# Nanobody substitutions against ribosomal protein uS8

The target was bacterial small ribosomal subunit protein uS8.

Target sequence: MTDPIADMLTRLRNAVAVKKPEVVLPFSAVKFSIAKLLEAEHYIKKAEKIEITARPHIRVELKYENGRPALNHLKRISKPGQKIYVNKENVPRVLNGFGLAIVSTSKGIMSSQQARQDKVGGELMCEIW

Starting nanobody, numbered sequentially along its chain: QVQLVESGGGLVQAGDSLRLSCAASGRTSGDYIVGWFRQALGKEREFVAVIRWSDGNTYYTDSVKGRFTISRDNAKNTVYLQMNSLKPEDTAVYYCARSEWKPGPRILRVSGYDYWGQGTQVTVSS

Computed backbone of the complex, before any changes:
């Protein structure tokens, strides 16, 4: 029933809607991997692991260009009660390859482009554009 | 350095077609994107279309999808924007822009492009 990835995406979506400079989330390895991929793909400025009251968190520094958020659209695809899997041949192309699909594979959390190159499939986590 | 020169603008009537050209000079190897942007009087420059040089993949803003086609001619180092079924709302100065391919949202934004042409005026009368 609980979906921490959907919670992460909702918090990011809400923060950009009100133009916050950053968001702080409870840490998990999956969330952090997603955040680092968003950073590498230039959707956020920075993601870093921090501690607040001896508990790990993720600080996401949000990115805006001319008043417009770099994170335009975040869509949760796979859910705990309804997981969506793709093989290497079915990995989607968001915006004809100009957007980002994030896949959880046996080799880690990666972009759909990387999953295709590595010839792996996995769980389609979310789509970003 | 890369220099970009747009051509093909003009005055046409609604429903007409125009083809814009963006000729690049300078040596450009590698994987690039070329985008078309437009700026109507009193408005900010806005994204129209983009093509990725290596694979020819394209993306269009919703208001031109189905009417405009971006294409490339590798031999001439030129990108085209074929504009069909023109509307008065398409009236603007059209700019081509170019950058190395990098993933991310900047490909749809002015800030994502390193080189810009001078622009060519397209005017569509009703």
């Amino acid at each position: 029933m609980t979906d921490p990835i959907a919670d992460m995406l909702t918090r990011l979506r809400n923060a950009v809607a009100v133009k916050k400079p950053e968001v702080v989330l409870p840490f998990s390895a999956v969330k952090f991997s997603i955040a680092k991929l968003l950073e590498a793909e230039h959707y956020i400025k920075k993601a870093e692991k921090i501690e607040i009251t001896a508990r790990p968190h993720i600080r996401v520094e949000l990115k805006y260009e001319n008043g417009r958020p770099a994170l335009n659209h975040l869509k949760r695809i796979s859910k705990p009660g309804q997981k969506i899997y793709v093989n290497k041949e079915n990995v989607p192309r968001v915006l004809n390859g100009f957007g980002l699909a994030i896949v959880s594979t046996s080799k880690g959390i990666m972009s759909s482009q990387q999953a295709r190159q590595d010839k792996v499939g996995g769980e389609l986590m979310c789509e970003i554009w | 350095q890369v220099q970009l020169v747009e051509s093909g603008g003009g005055l046409v009537q609604a429903g007409d077609s125009l083809r814009l050209s963006c000729a690049a000079s300078g040596r450009t190897s590698g994987d690039y994107i070329v985008g078309w942007f437009r700026q109507a009087l009193g408005k900010e420059r806005e994204f129209v279309a983009v093509i990725r040089w290596s694979d020819g993949n394209t993306y269009y803003t919703d208001s031109v999808k189905g009417r405009f086609t971006i294409s490339r001619d590798n031999a001439k180092n030129t990108v085209y924007l074929q504009m069909n079924s023109l509307k008065p709302e398409d009236t603007a100065v059209y700019y081509c822009a170019r950058s190395e391919w990098k993933p991310g949202p900047r490909i749809l934004r002015v800030s994502g492009y390193d080189y810009w042409g001078q622009g060519t005026q397209v005017t569509v009368s009703s």

All structures here were computed models, and every binding outcome was predicted from them rather than measured.

## 1. R109D

In the binder's CDR3, Arg109 hydrogen-bonded to target Asn72 and the backbone of target Pro69. With aspartate there, the candidate underperformed the starting design in silico. It had no reliable pose, perhaps because a short acid could not replace arginine's long reach as a hydrogen-bond donor.

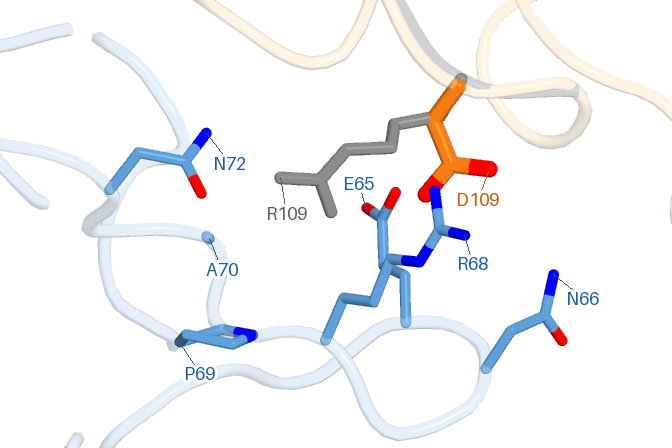
R109D overlaid on the earlier pose near target Pro69 and Asn72, with the old side chain gray, the new one orange and target residues blue. Throughout, dashed lines are the polar contacts of just the one model drawn; a bond that most other predictions lack is treated as absent in the text.

## 2. G104E + P105V + R109Q

Within CDR3, Gly104 grazed target Glu41, Tyr43 and Phe98, Pro105 rested on target Tyr43 and Ala70, and Arg109 made its two hydrogen bonds. The candidate scored level with the start and was not kept.

The binder shifted. Glu104 lay against target Tyr43 and Ala70 and formed a salt bridge with Lys63, but sat near the like-charged Glu65. Val105 held no steady contact and Gln109 only brushed target His73. New bonds elsewhere, including binder Lys102 to target Glu65, may have offset the losses.

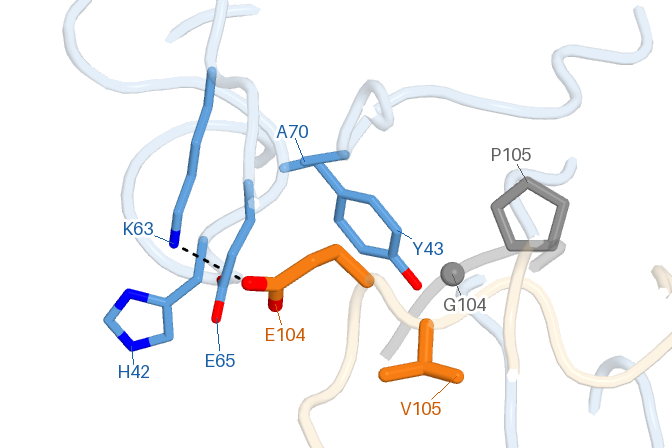
G104E and P105V in the new pose, with target Tyr43, Lys63, Glu65 and Ala70.

## 3. I33L

Ile33 in CDR1 lay just within reach of target Phe98. The leucine candidate scored below the running best. Its placement was uncertain, and such a faint original contact did not explain the decline.

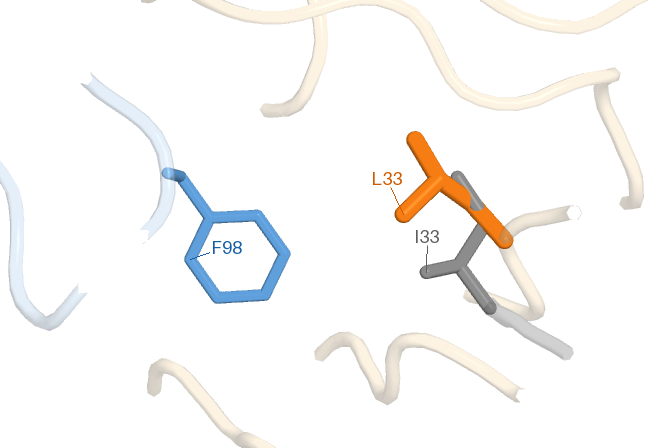
I33L beside target Phe98.

## 4. T58M + R109K

Thr58 in CDR2 bonded through its backbone to target Asn96, while Arg109 reached target Pro69 and Asn72. Weaker binding was predicted, without a dependable pose. Lysine kept the charge but offered fewer hydrogen-bonding geometries, a possible cost that could not be separated from the methionine's effect.

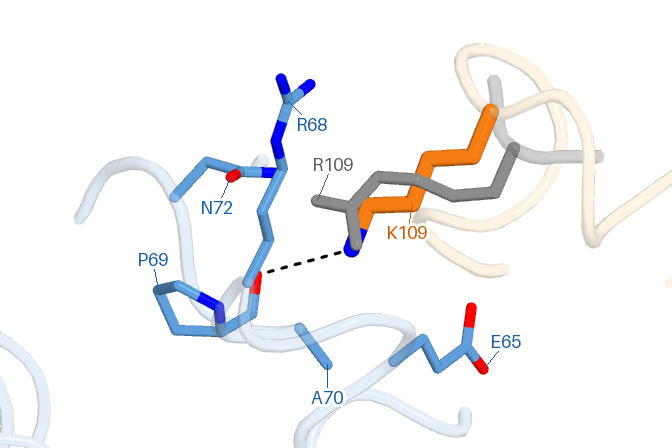
R109K near target Pro69 and Asn72.

## 5. R109I + S111I

Both replaced CDR3 residues made hydrogen bonds, Arg109 to target Pro69 and Asn72, and Ser111 to target Glu65. The candidate underperformed in silico and found no clear pose. Isoleucine side chains cannot hydrogen-bond, so they plausibly suited this polar loop poorly.

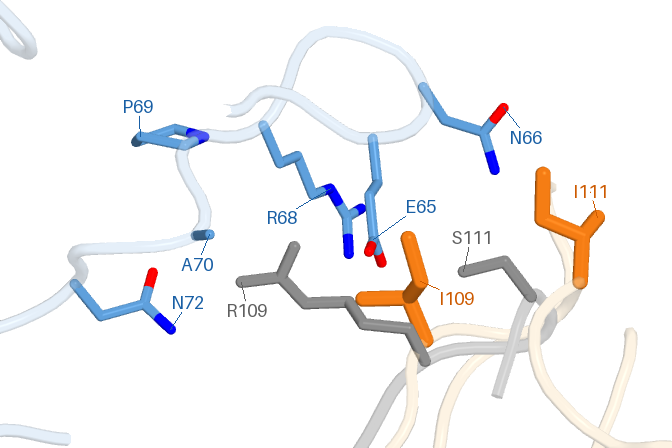
R109I and S111I overlaid on the earlier pose, near target Glu65, Pro69 and Asn72.

## 6. R52K + T58V + S111Q

Arg52 in CDR2 lay against target Phe98, Thr58 bonded to target Asn96, and Ser111 to target Glu65. This combination scored below the running best, with its pose unresolved. Losing arginine's flat guanidinium group beside the aromatic ring may have mattered, though any of the three could have been responsible.

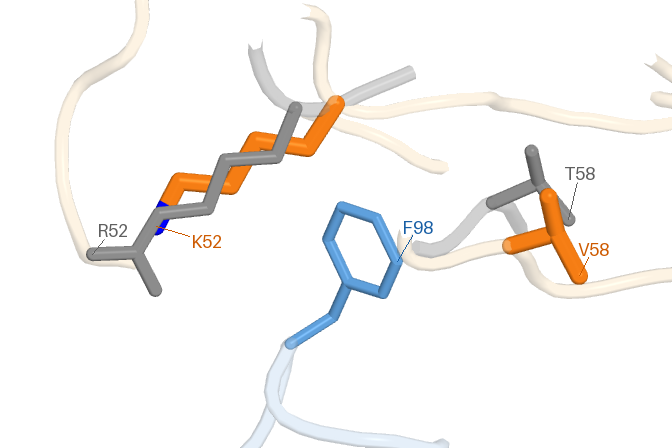
T58V and R52K with target Phe98.

## 7. K102S + R106Q

In CDR3, Lys102 had no lasting target contact and Arg106 only skimmed target Glu65. The candidate outperformed the start in silico and became the running best.

Ser102 and Gln106 both brushed target His42, Gln106 also grazed Glu65, and binder Asn57 gained packing against target Asn96. Shedding two underused positive charges may have helped the loop settle, but these light contacts explained little.

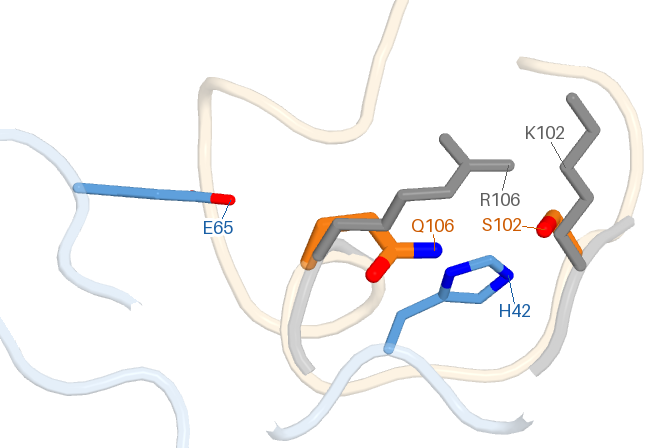
R106Q and K102S near target His42 and Glu65.

## 8. I51R + P105L + I107F

Ile51 in CDR2 grazed target Phe98. In CDR3, Pro105 sat on target His42, Tyr43 and Ala70, and Ile107 on Phe98. The candidate was predicted to bind far more tightly, and all three substitutions were carried forward.

The pose moved. Leu105 packed against target Asn72 and Trp129, Phe107 covered target Leu95 as well as Phe98, and Arg51 made no steady contact. Binder Asn57 moved its packing from target Asn96 to Phe98, Pro103 traded target Glu41 for His42, and Ser102 bonded to target Glu65. Arg109 lost its bond to target Pro69. Broader hydrophobic coverage probably helped, although no substitution was tested alone.

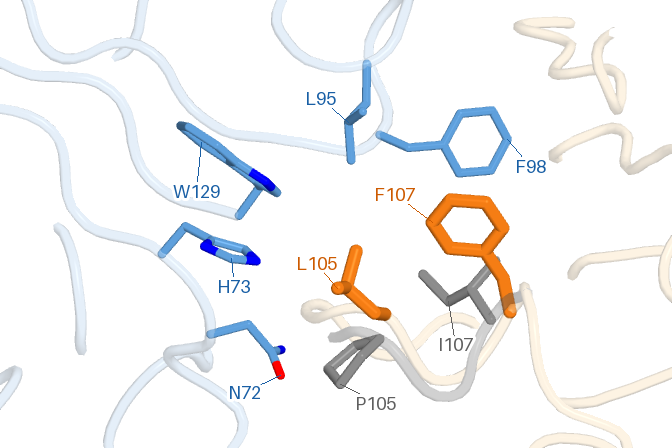
P105L and I107F in the new pose, with target Asn72, Leu95, Phe98 and Trp129.

## 9. Y59F + G104D + L105P

Tyr59 in CDR2 packed on target Leu95 and Phe98. Gly104 lightly met target Tyr43, Ala70 and Asn72, and Leu105 leaned on Asn72 and Trp129. The candidate scored far below the running best, with no trustworthy pose. Replacing flexible glycine and restoring rigid proline may have distorted CDR3, though the lost tyrosine hydroxyl could also have contributed.

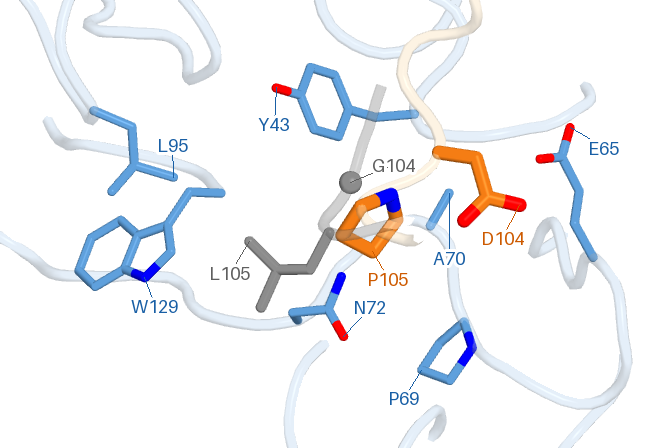
L105P and G104D overlaid on the earlier pose, near target Tyr43, Asn72 and Trp129.

## 10. R109E

Arg109 by now rested against target Arg68, bringing two positive charges together. Glutamate outperformed it in silico, giving a new running best.

Glu109 held no steady contact, so relief of repulsion was a likelier reason than a new salt bridge. Binder Asn57 gained hydrogen bonds to target Asn96, and the Gly104 backbone bonded to target Asn72. Binder Ser102 and Ser111 lost bonds to target Glu65 and Asn66, respectively, and Leu105 left Asn72. An acid here had fared differently in candidate 1, probably because arginine still bonded to Pro69 in that pose.

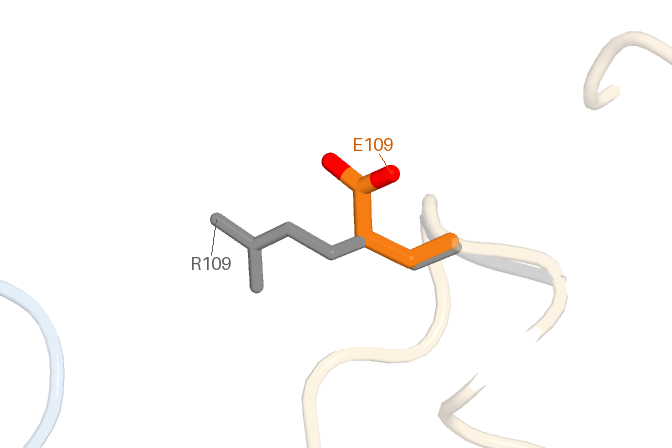
R109E in the new pose, with no target residue near enough to draw.

## 11. G104E

Gly104 bonded through its backbone to target Asn72. Glutamate here was predicted to bind far more weakly and left the pose undefined. The loop probably needed glycine's small size or flexibility in this arrangement, whereas candidate 2 had accommodated glutamate in another pose alongside other substitutions.

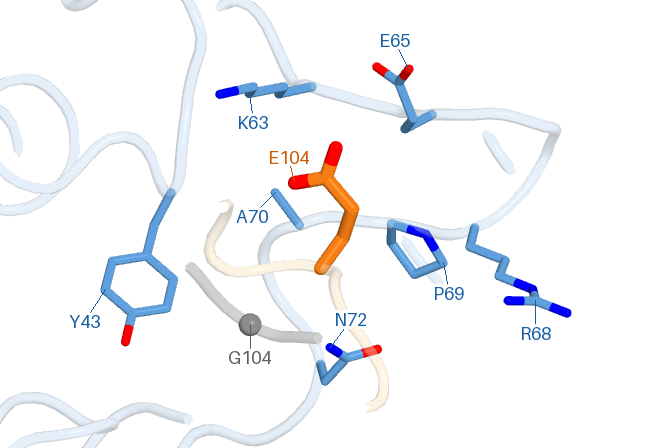
G104E near target Tyr43, Glu65 and Asn72.

## 12. F107Y + Y113P

Phe107 covered target Leu95 and Phe98, and Tyr113, also in CDR3, grazed target Arg68. The pair underperformed by a wide margin in silico, and no reliable pose emerged. Either a hydroxyl at the hydrophobic contact or a proline constraining the loop could have been the cause.

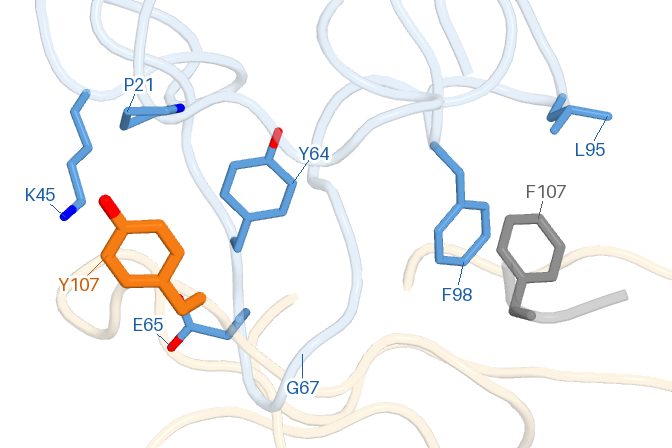
F107Y overlaid on the earlier pose, near target Leu95 and Phe98.

## 13. T58D

Thr58 made a backbone hydrogen bond to target Asn96. The aspartate candidate scored below the running best. That bond survived, so contacts did not account for the drop; threonine may simply have supported the local backbone shape better.

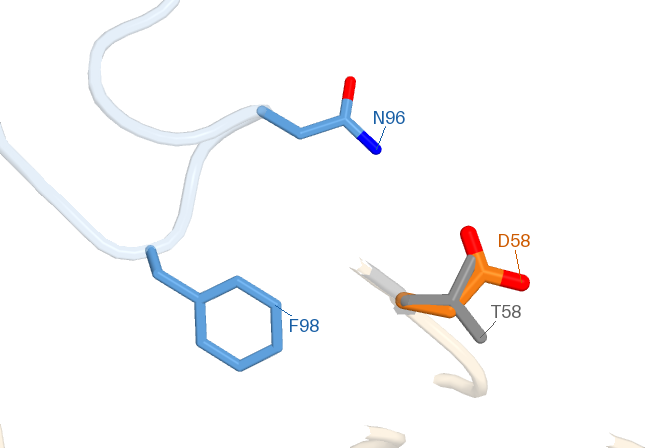
T58D with target Asn96 and Phe98.

## 14. G112A

Gly112 in CDR3 made glancing contact with target Arg68. Predicted binding was essentially unchanged, and the running best stood. Ala112 had no steady contact, suggesting room for a methyl group but nothing for it to gain.

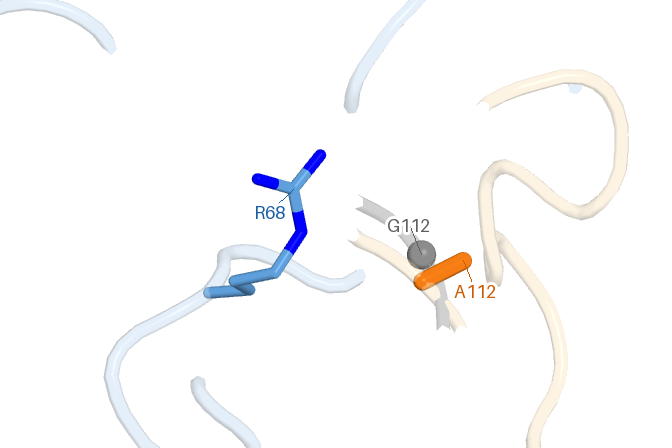
G112A near target Arg68.

## 15. R52F + N57W + T58I

In CDR2, Arg52 and Asn57 both packed on target Phe98. Asn57 also hydrogen-bonded to the side chain and backbone of target Asn96, which the Thr58 backbone engaged too. Much weaker binding was predicted, with no settled pose. The bulky replacements may have crowded Phe98 and disrupted the bonds around Asn96.

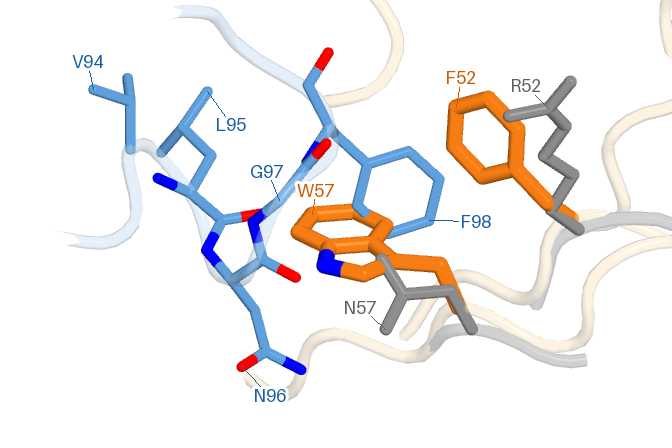
N57W and R52F overlaid on the earlier pose, near target Asn96 and Phe98.

## 16. S99V + Y113L

Ser99 and Tyr113 in CDR3 each only brushed target Arg68. The candidate scored far below the running best and could not be placed with confidence. Those faint contacts did not explain so large a drop; the two residues may instead have supported the loop's shape.

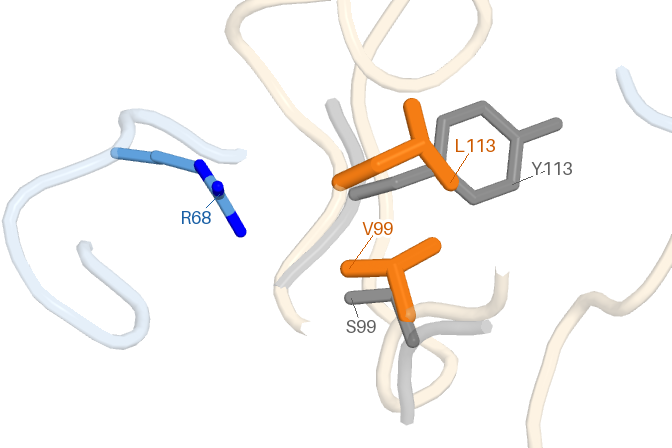
Y113L and S99V overlaid on the earlier pose, near target Arg68.

## 17. Y59S

Tyr59 lay across target Leu95 and Phe98. Serine underperformed it heavily in silico, leaving no dependable pose. Made alone, this substitution suggested that the ring's coverage of the hydrophobic patch was important and that a hydroxyl by itself was insufficient.

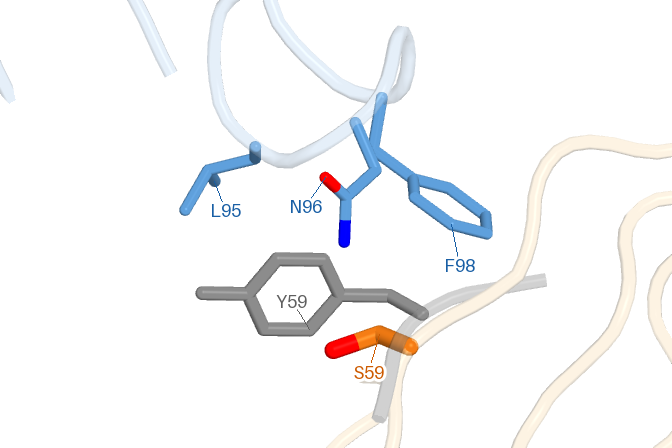
Y59S with target Leu95, Asn96 and Phe98.

## 18. I33L

Ile33 still sat at the fringe of target Phe98. The candidate scored about the same as the running best and was not kept. Leu33 packed against Phe98 without evident benefit. The contrast with candidate 3 suggested that tolerance for leucine depended on the rest of the interface.

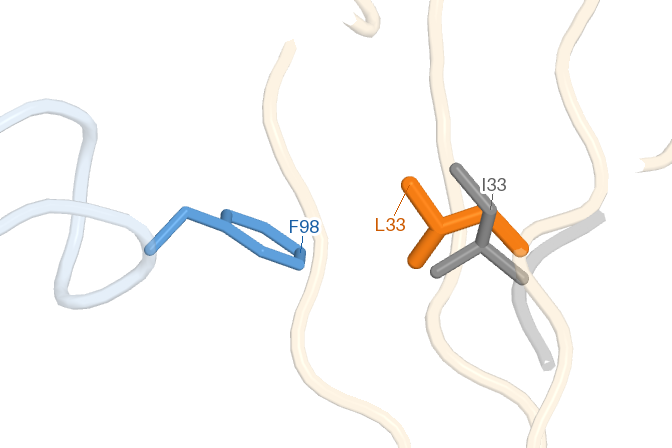
I33L next to target Phe98.

## The final design and what the target favored

Candidate 10 was the best overall, carrying I51R + K102S + P105L + R106Q + I107F + R109E. It had a confidently modeled interface and was predicted to bind far more tightly than the start.

Final sequence: QVQLVESGGGLVQAGDSLRLSCAASGRTSGDYIVGWFRQALGKEREFVAVRRWSDGNTYYTDSVKGRFTISRDNAKNTVYLQMNSLKPEDTAVYYCARSEWSPGLQFLEVSGYDYWGQGTQVTVSS

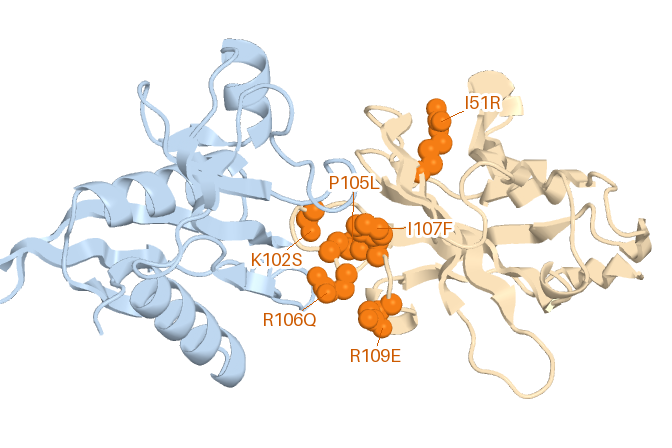
The final complex, with the target pale blue, the binder pale orange and side chains that differ from the start as orange spheres.

The predictions favored enclosing target Phe98 with binder Val50, Arg52, Asn57, Tyr59, Trp101 and Phe107, with the aromatic rings at 59 and 107 also covering target Leu95. Beside this patch, they favored keeping the compact, polar Asn57 and Thr58 to hydrogen-bond with target Asn96.

Along CDR3, the preferred design placed Pro103 against target His42 and Tyr43, a glycine at 104 bonding to Asn72, and neutral, polar Gln106 packing on Asn72 and bonding to His73. Target Arg68 was met by the Ser111 backbone and a salt bridge from Asp114, and in this pose glutamate was favored over arginine at binder position 109.

The predictions argued against positive charge beside target Arg68, and against serine at binder position 59, aspartate at 58 or an acid at 104 in the final pose. Less specifically, they disfavored combinations that added bulk to CDR2 or replaced Tyr113.